# Mutational analysis of a minibinder against a bacterial ADP-ribose-binding protein

The target was a bacterial ADP-ribose-binding protein, possibly a single domain of it, and the binder was a helical miniprotein of 69 residues.

Target sequence: MRMVSGNLWDYLEQCPVVITTGGQLNRRGHCSMPRGCAAQARQRFPHLPAQLGALIRQHGNHVFVLDHQIIAFPIENGPMEPPDLGILKRSTRELVELTDQHQWPQVVLPRPGCGSGGLEWPVVRSILERSLDSRFLIVDSQNPADTGETP

Starting binder: NIFQDPRFLARARRYLSPEDFREFMAKANKYAGKAAEIRAAGGEPTPEQRAALRRYENLKKQYEFINSQ

Folding the sequences together gives this model.
Amino acid sequence: MRMVSGNLWDYLEQCPVVITTGGQLNRRGHCSMPRGCAAQARQRFPHLPAQLGALIRQHGNHVFVLDHQIIAFPIENGPMEPPDLGILKRSTRELVELTDQHQWPQVVLPRPGCGSGGLEWPVVRSILERSLDSRFLIVDSQNPADTGETP
Amino acid sequence: NIFQDPRFLARARRYLSPEDFREFMAKANKYAGKAAEIRAAGGEPTPEQRAALRRYENLKKQYEFINSQ
Repeated sequence: MRMVSGNLWDYLEQCPVVITTGGQLNRRGHCSMPRGCAAQARQRFPHLPAQLGALIRQHGNHVFVLDHQIIAFPIENGPMEPPDLGILKRSTRELVELTDQHQWPQVVLPRPGCGSGGLEWPVVRSILERSLDSRFLIVDSQNPADTGETP
Repeated sequence: NIFQDPRFLARARRYLSPEDFREFMAKANKYAGKAAEIRAAGGEPTPEQRAALRRYENLKKQYEFINSQ
């Protein structure tokens, strides 16, 4: 995997863009997308919570392709739960499988779980590096509000 | 301090690159120290102290993850 500075959303419509997500649905069946890059995706595309919610309801809390080539990447199961490294490891494997299936030459992602989620990058990096190859670009934001990553 | 256990250190050195090991251990030791200071001080933790304790709890989960590898 490769590292760059920048804004995750500058890659929109150029290649798939990963957002970190949880598995909680509200009473209307919409996925909670309350903070970080998930909230930014919701603000840009208000239909995404319903789209993701339907996929989670039908298939469980997994990696999915959404509209605009946005990729949901689970890091937690429910509300009030911290990010789970086991879920992150599973989502990393599923992301690679999806990338192979679609033959994407590049996929961009944030540092998963390292913003408001409180995971330390060294451990997250070790999980990602074991699975992600040169197709995967980690975008390190200068503005934590844009990606949900801390400075 | 659980992060100074020799068995954990051996696993962490094997699992993490040298740079990642140094970075993780710096954070782990910092927040282990903060958690100990907060416990020793007693009383109701401030919002800043609660954030530090939460960071420490997340580091403990990562310790458990590394030990399971």

The target's site comprised a loop (Gly118 to Glu120), the following helix (Pro122 to Arg130) and a second helical patch (Leu85, Gly86 and Lys89). Throughout, residues numbered up to 69 belong to the binder and higher numbers to the target. All structures and effects on binding were computed, not measured. Each mutant was made from, and compared with, the best design so far, termed the baseline.

## Arginine in place of Glu19, asparagine in place of Lys27

Following these helix 2 mutations, predicted binding was enhanced, and the mutant became the baseline. Glu19 had only grazed the target's Arg125, whereas arginine packed against it, despite their like charges, and formed a salt bridge with Glu129. Asn27 replaced the lysine's salt bridge to Glu120 with a hydrogen bond. Binder Asp20 also gained a hydrogen bond to Ser126, and Glu23 a salt bridge to Arg125, suggesting a better overall match to this charged helix.

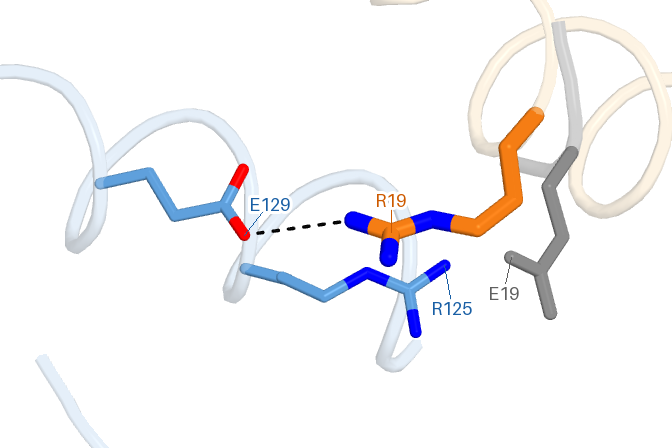
Arginine (orange) in place of Glu19 (gray), with target Arg125 and Glu129 (blue). Dashes in these pictures mark polar contacts in a single prediction; the text follows the consensus of the predictions, so the two can differ.

## Glutamine in place of Asn27, serine in place of Asn58, lysine in place of Leu59, tyrosine in place of Lys61

With these mutations, the binder's modelled hold loosened sharply, and no reliable pose emerged. Asn27 had hydrogen-bonded to the target's Glu120, while in helix 3 Leu59 had packed against Glu120 and Lys61 against Pro82. Disturbing the surroundings of Glu120 may have been costly, but no single cause could be isolated.

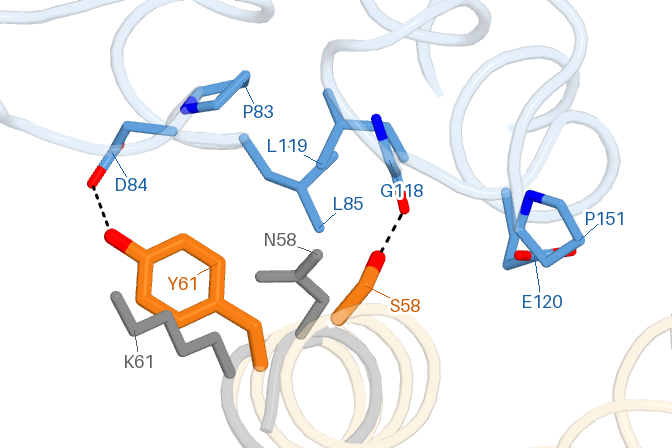
Tyrosine in place of Lys61 and serine in place of Asn58, near target Leu85 and Gly118 to Glu120.

## Phenylalanine in place of Tyr15, valine in place of Glu23, methionine in place of Arg55, asparagine in place of Gln62

This mutant's affinity was estimated to be far below the baseline's, and its placement was uncertain. Valine and methionine could not form the former salt bridges to the target's Arg125 and Glu120. In helix 3, Gln62 had lain against Leu85 and Leu119 and hydrogen-bonded to the Glu120 backbone, a reach the shorter asparagine may have lacked.

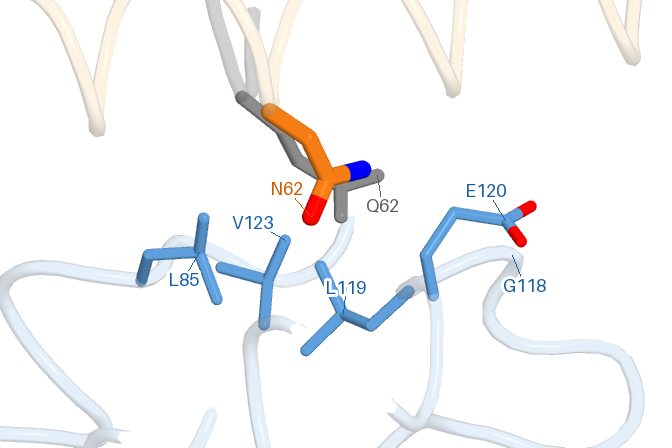
Asparagine in place of Gln62, with target Leu85, Leu119 and Glu120.

## Phenylalanine in place of Tyr15, histidine in place of Lys61

In short, binding was likely unchanged, and the baseline stood. In helix 1, phenylalanine preserved the packing against the target's Ile127 and Arg130 and the backbone hydrogen bond to Arg130, so the hydroxyl appeared dispensable. Histidine lost the Pro82 contact at no evident cost.

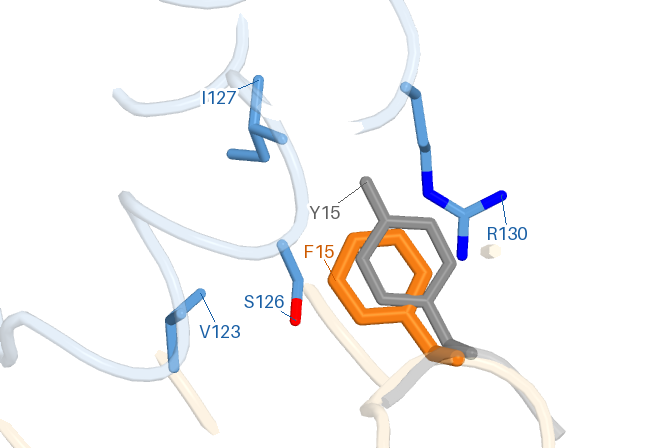
Phenylalanine in place of Tyr15, with target Ile127 and Arg130.

## Methionine in place of Tyr15, lysine in place of Phe24

Following these mutations, predicted binding was greatly reduced, with no dependable pose. Both removed aromatic rings from the interface. Phe24, in helix 2, had rested on the target's Glu120 and Val123, and a charge beside that nonpolar valine was plausibly unfavorable.

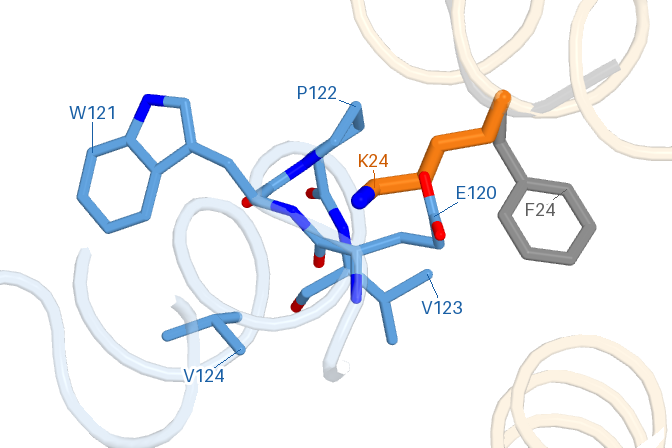
Lysine in place of Phe24, overlaid on the baseline pose, with target Glu120 to Val124.

## Asparagine in place of Arg55, arginine in place of Asn58

With this helix 3 pair, the computed hold weakened severely and the binder could not be placed reliably. The salt bridge from Arg55 to the target's Glu120 was forfeited. Asn58 had just brushed Pro82, Gly117 and Gly118, where arginine may have been too bulky.

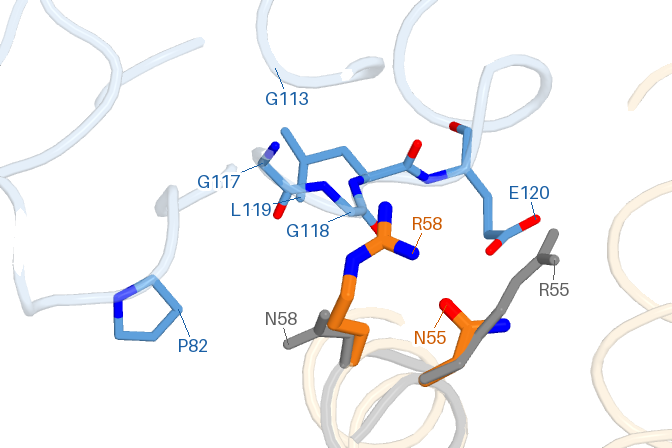
Arginine in place of Asn58 and asparagine in place of Arg55, overlaid on the baseline pose, near target Gly117 to Glu120.

## Glutamate in place of Leu16, methionine in place of Arg19, tyrosine in place of Phe24, glutamate in place of Phe65

Estimated affinity fell far below the baseline's, and the pose was unresolved. Loop residue Leu16 had covered the target's Val123, and Phe65 in helix 3 had covered Leu85 and Ile127. Carboxylates suit such hydrophobic surfaces poorly, although losing the Arg19 salt bridge or adding a hydroxyl at position 24 could also have contributed.

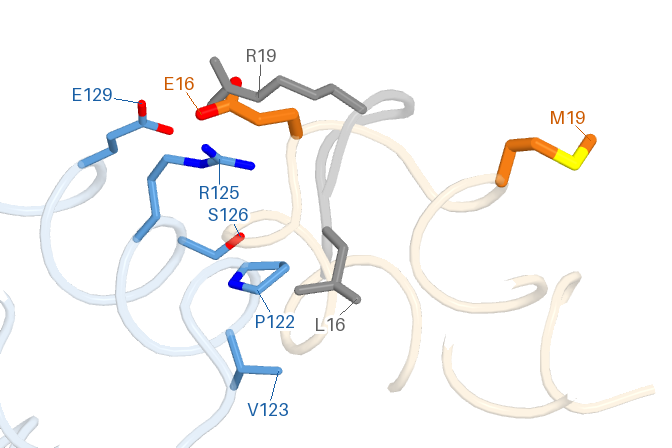
Glutamate in place of Leu16 and methionine in place of Arg19, overlaid on the baseline pose, near target Val123, Arg125 and Glu129.

## Glutamate in place of Asp20, isoleucine in place of Phe24, histidine in place of Lys61, glycine in place of Gln62

The prediction was much weaker binding, without a trustworthy pose. Glycine removed the side chain that had reached the target's loop, and may have destabilized helix 3. Lengthening Asp20 could have misaligned its bonds to Arg125 and Ser126. His61, tolerated earlier, was a less likely cause.

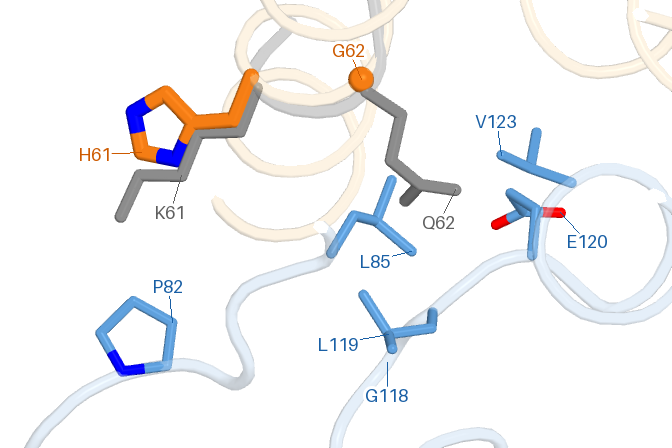
Glycine in place of Gln62 and histidine in place of Lys61, overlaid on the baseline pose, near target Pro82, Leu85 and Glu120.

## Threonine in place of Asp20, tyrosine in place of Phe24

Following these helix 2 mutations, modelled binding dropped steeply and no pose was credible. Threonine lacked the charge that had paired Asp20 with the target's Arg125, while tyrosine added a polar group to the ring beside Val123. Either could have been responsible.

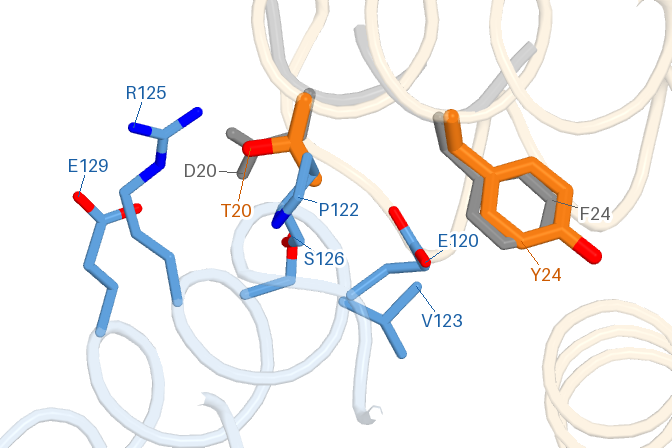
Threonine in place of Asp20 and tyrosine in place of Phe24, overlaid on the baseline pose, near target Val123 and Arg125.

## Threonine in place of Asn27, serine in place of Asn58

With these mutations, the predicted hold tightened greatly, and both were carried forward. Thr27 gave up the hydrogen bond to the target's Glu120, but Ser58 formed one to the Gly118 backbone, which asparagine had only skimmed. A small hydroxyl side chain probably fitted this loop better, although the two effects were not separated. Ser58 had also appeared in a much weaker mutant, so its value may depend on its neighbors.

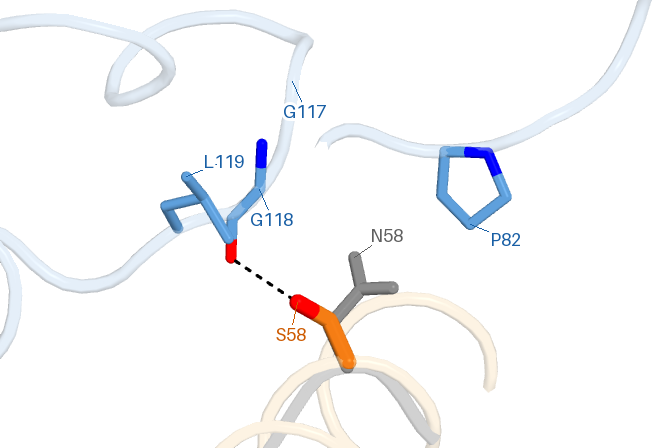
Serine in place of Asn58, with target Pro82 and Gly117 to Leu119.

## Phenylalanine in place of Tyr15, alanine in place of Glu23

Affinity was estimated to be close to that of the baseline, which was retained. Phenylalanine again reproduced the tyrosine's contacts. Alanine still touched the target's Pro122 but lost the Arg125 salt bridge, which was either minor or offset by new contacts from binder Arg14 and Leu16.

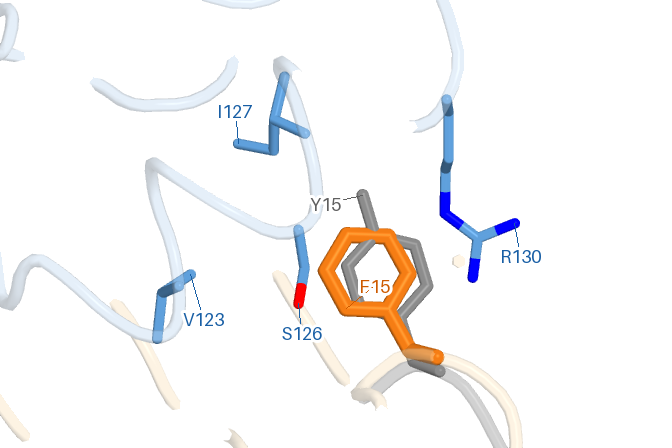
Phenylalanine in place of Tyr15, with target Ser126, Ile127 and Arg130.

## Leucine in place of Met25, glutamate in place of Ala26, phenylalanine in place of Tyr63, tryptophan in place of Phe65

In brief, binding was likely better, and this mutant became the baseline. Positions 25 and 26 in helix 2 and 63 in helix 3 made no stable target contact before or after. Trp65 met the same target residues as phenylalanine (Leu85, Gly86, Lys89 and Ile127), and binder Ile66 now packed against Val123. The larger ring may have filled this patch better, though indirect effects of the other mutations remained possible.

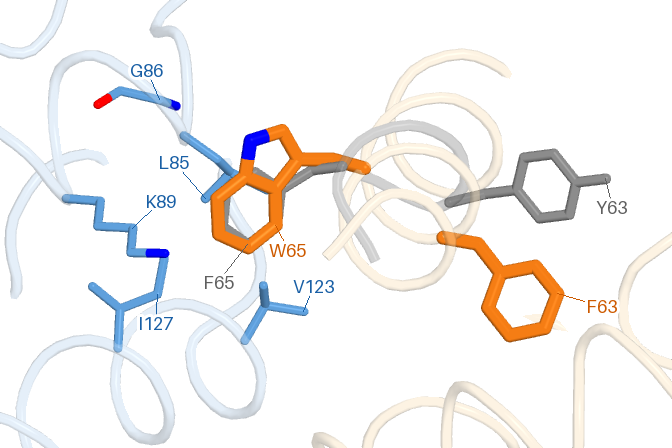
Tryptophan in place of Phe65 and phenylalanine in place of Tyr63, with target Leu85, Lys89 and Ile127.

## Glutamate in place of Tyr15, tryptophan in place of Ile66

Following these mutations, computed binding was sharply reduced and the binder's position became uncertain. Glutamate removed the ring lying against the target's Arg130, while tryptophan may have overfilled the space between helix 3 and Val123.

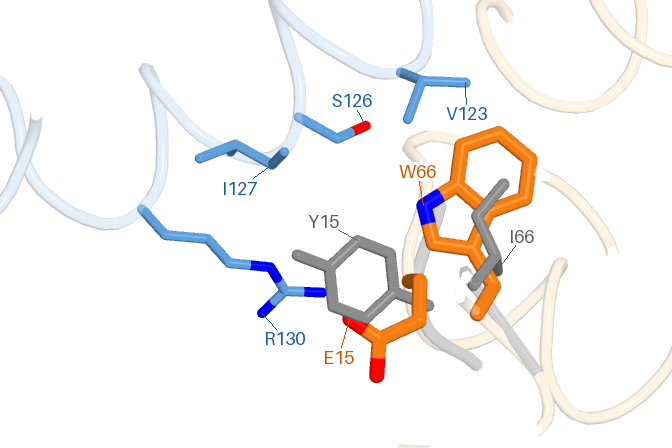
Glutamate in place of Tyr15 and tryptophan in place of Ile66, overlaid on the baseline pose, near target Val123 and Arg130.

## Lysine in place of Asp20, leucine in place of Gln69

With this pair, the expected hold loosened drastically, leaving no reliable pose. Lysine reversed the charge facing the target's Arg125, presumably turning attraction into repulsion. At the binder's C terminus, leucine lacked the amide of Gln69, which had hydrogen-bonded to Lys89.

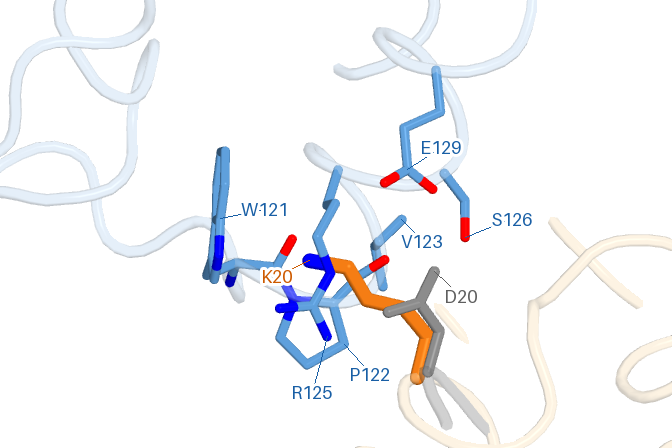
Lysine in place of Asp20, overlaid on the baseline pose, with target Arg125, Ser126 and Glu129.

## Isoleucine in place of Leu59, glutamate in place of Gln62

Estimated affinity was far lower than the baseline's, with no convincing pose. Gln62 had hydrogen-bonded to the target's backbone at Gly118 and Glu120. Glutamate, though similar in shape, cannot donate such bonds and would bring a like charge near Glu120. Isoleucine may also have altered the packing against that residue.

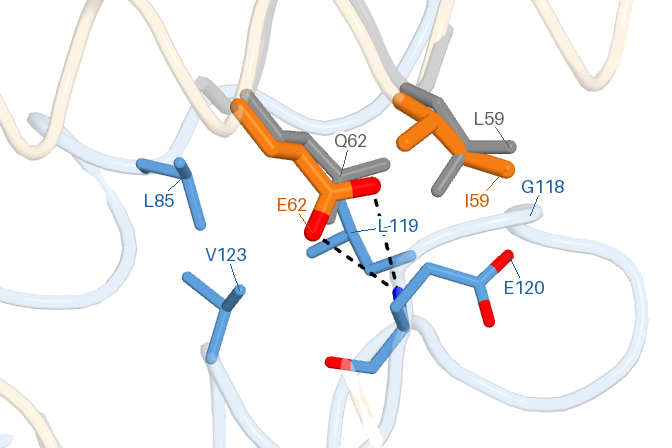
Glutamate in place of Gln62 and isoleucine in place of Leu59, with target Gly118 to Glu120.

## Glutamate in place of Arg19, lysine in place of Trp65

The likely result was much poorer binding, and the pose was undetermined. Reverting position 19 abandoned the salt bridge to the target's Glu129, although the starting design had accommodated glutamate there. Lysine was perhaps more damaging, removing the ring from Leu85 and Ile127 and putting a positive charge near Lys89.

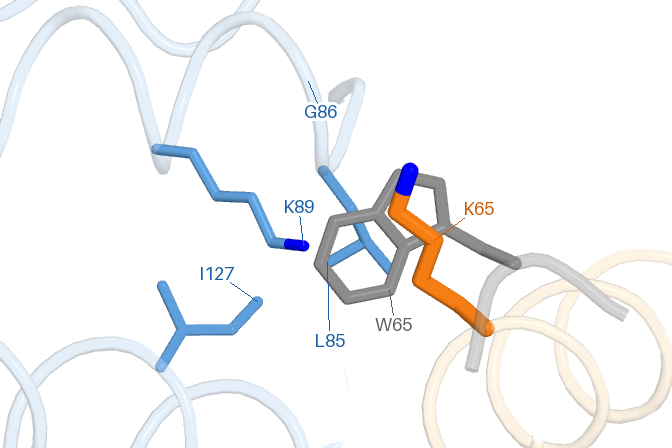
Lysine in place of Trp65, with target Leu85, Lys89 and Ile127.

## Alanine in place of Tyr15, serine in place of Arg55

Following these mutations, predicted binding was reduced, though a pose persisted. Ala15 kept the backbone hydrogen bond to the target's Arg130 but no longer packed against it. Ser55 lost the Glu120 salt bridge, and Asp20 its bond to Ser126. Both side chains were probably too short to replace the originals.

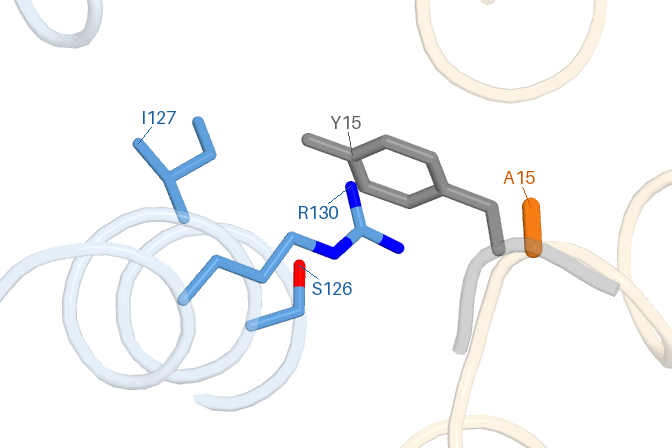
Alanine in place of Tyr15, with target Ser126, Ile127 and Arg130.

## Isoleucine in place of Glu23, valine in place of Phe24

With these mutations, the modelled hold was essentially unchanged, and the baseline was kept. Both new residues packed against the target's Pro122, and Val24 retained contact with Glu120 but not Val123. The salt bridges from positions 19 and 23 disappeared, as did the Asp20 bond to Ser126. Nonpolar packing may have compensated, but the contacts did not fully explain the tolerance.

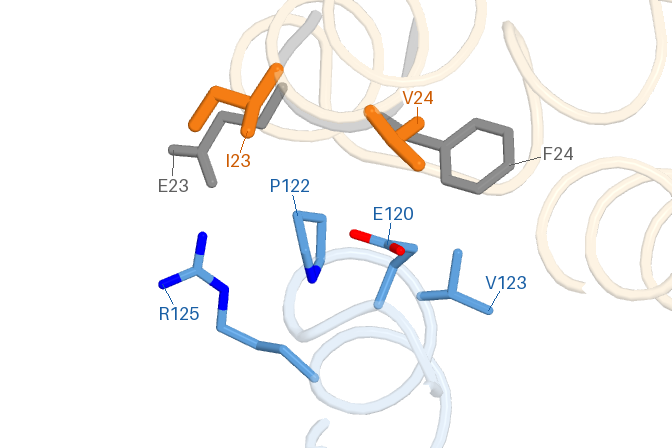
Valine in place of Phe24 and isoleucine in place of Glu23, with target Glu120, Pro122, Val123 and Arg125.

## The final design and the preferences of the target

The best design carried Arg19, Leu25, Glu26, Thr27, Ser58, Phe63 and Trp65. It had a confidently modelled interface and was predicted to bind far better than the starting binder.

Final binder: NIFQDPRFLARARRYLSPRDFREFLETANKYAGKAAEIRAAGGEPTPEQRAALRRYESLKKQFEWINSQ

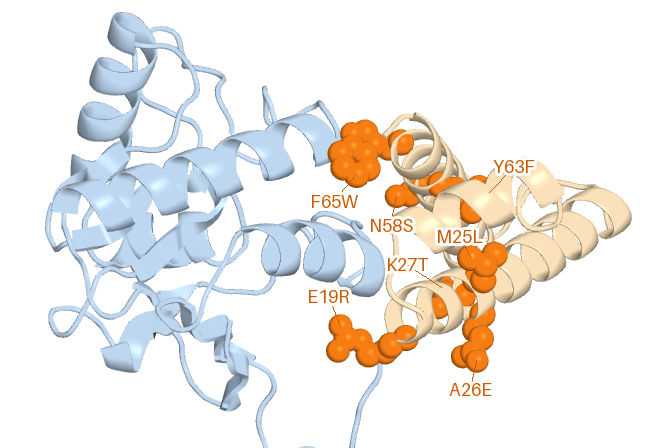
The final complex, with the target pale blue, the binder pale orange and mutated side chains as orange spheres.

Because mutations were made in groups, the preferences at individual positions remained inferences. At the target's Gly118 to Glu120 loop, the predictions favored binder side chains able to hydrogen-bond to the backbone, namely a small serine at 58 and a neutral glutamine at 62, with Arg55 and Leu59 engaging Glu120. They favored a large aromatic residue at 65 against Leu85 and Ile127, and nonpolar residues at 24 and 66 around Pro122 and Val123. Along the charged helix, they favored Asp20 opposite Arg125, Arg19 opposite Glu129 and an aromatic ring at 15 against Arg130. Positions 23 and 61 were more permissive.

The predictions disfavored mutants that placed charges on the hydrophobic patches, added bulk at 58 or 66, or replaced Asp20, Arg55 or Gln62, even with chemically similar residues at 20 and 62.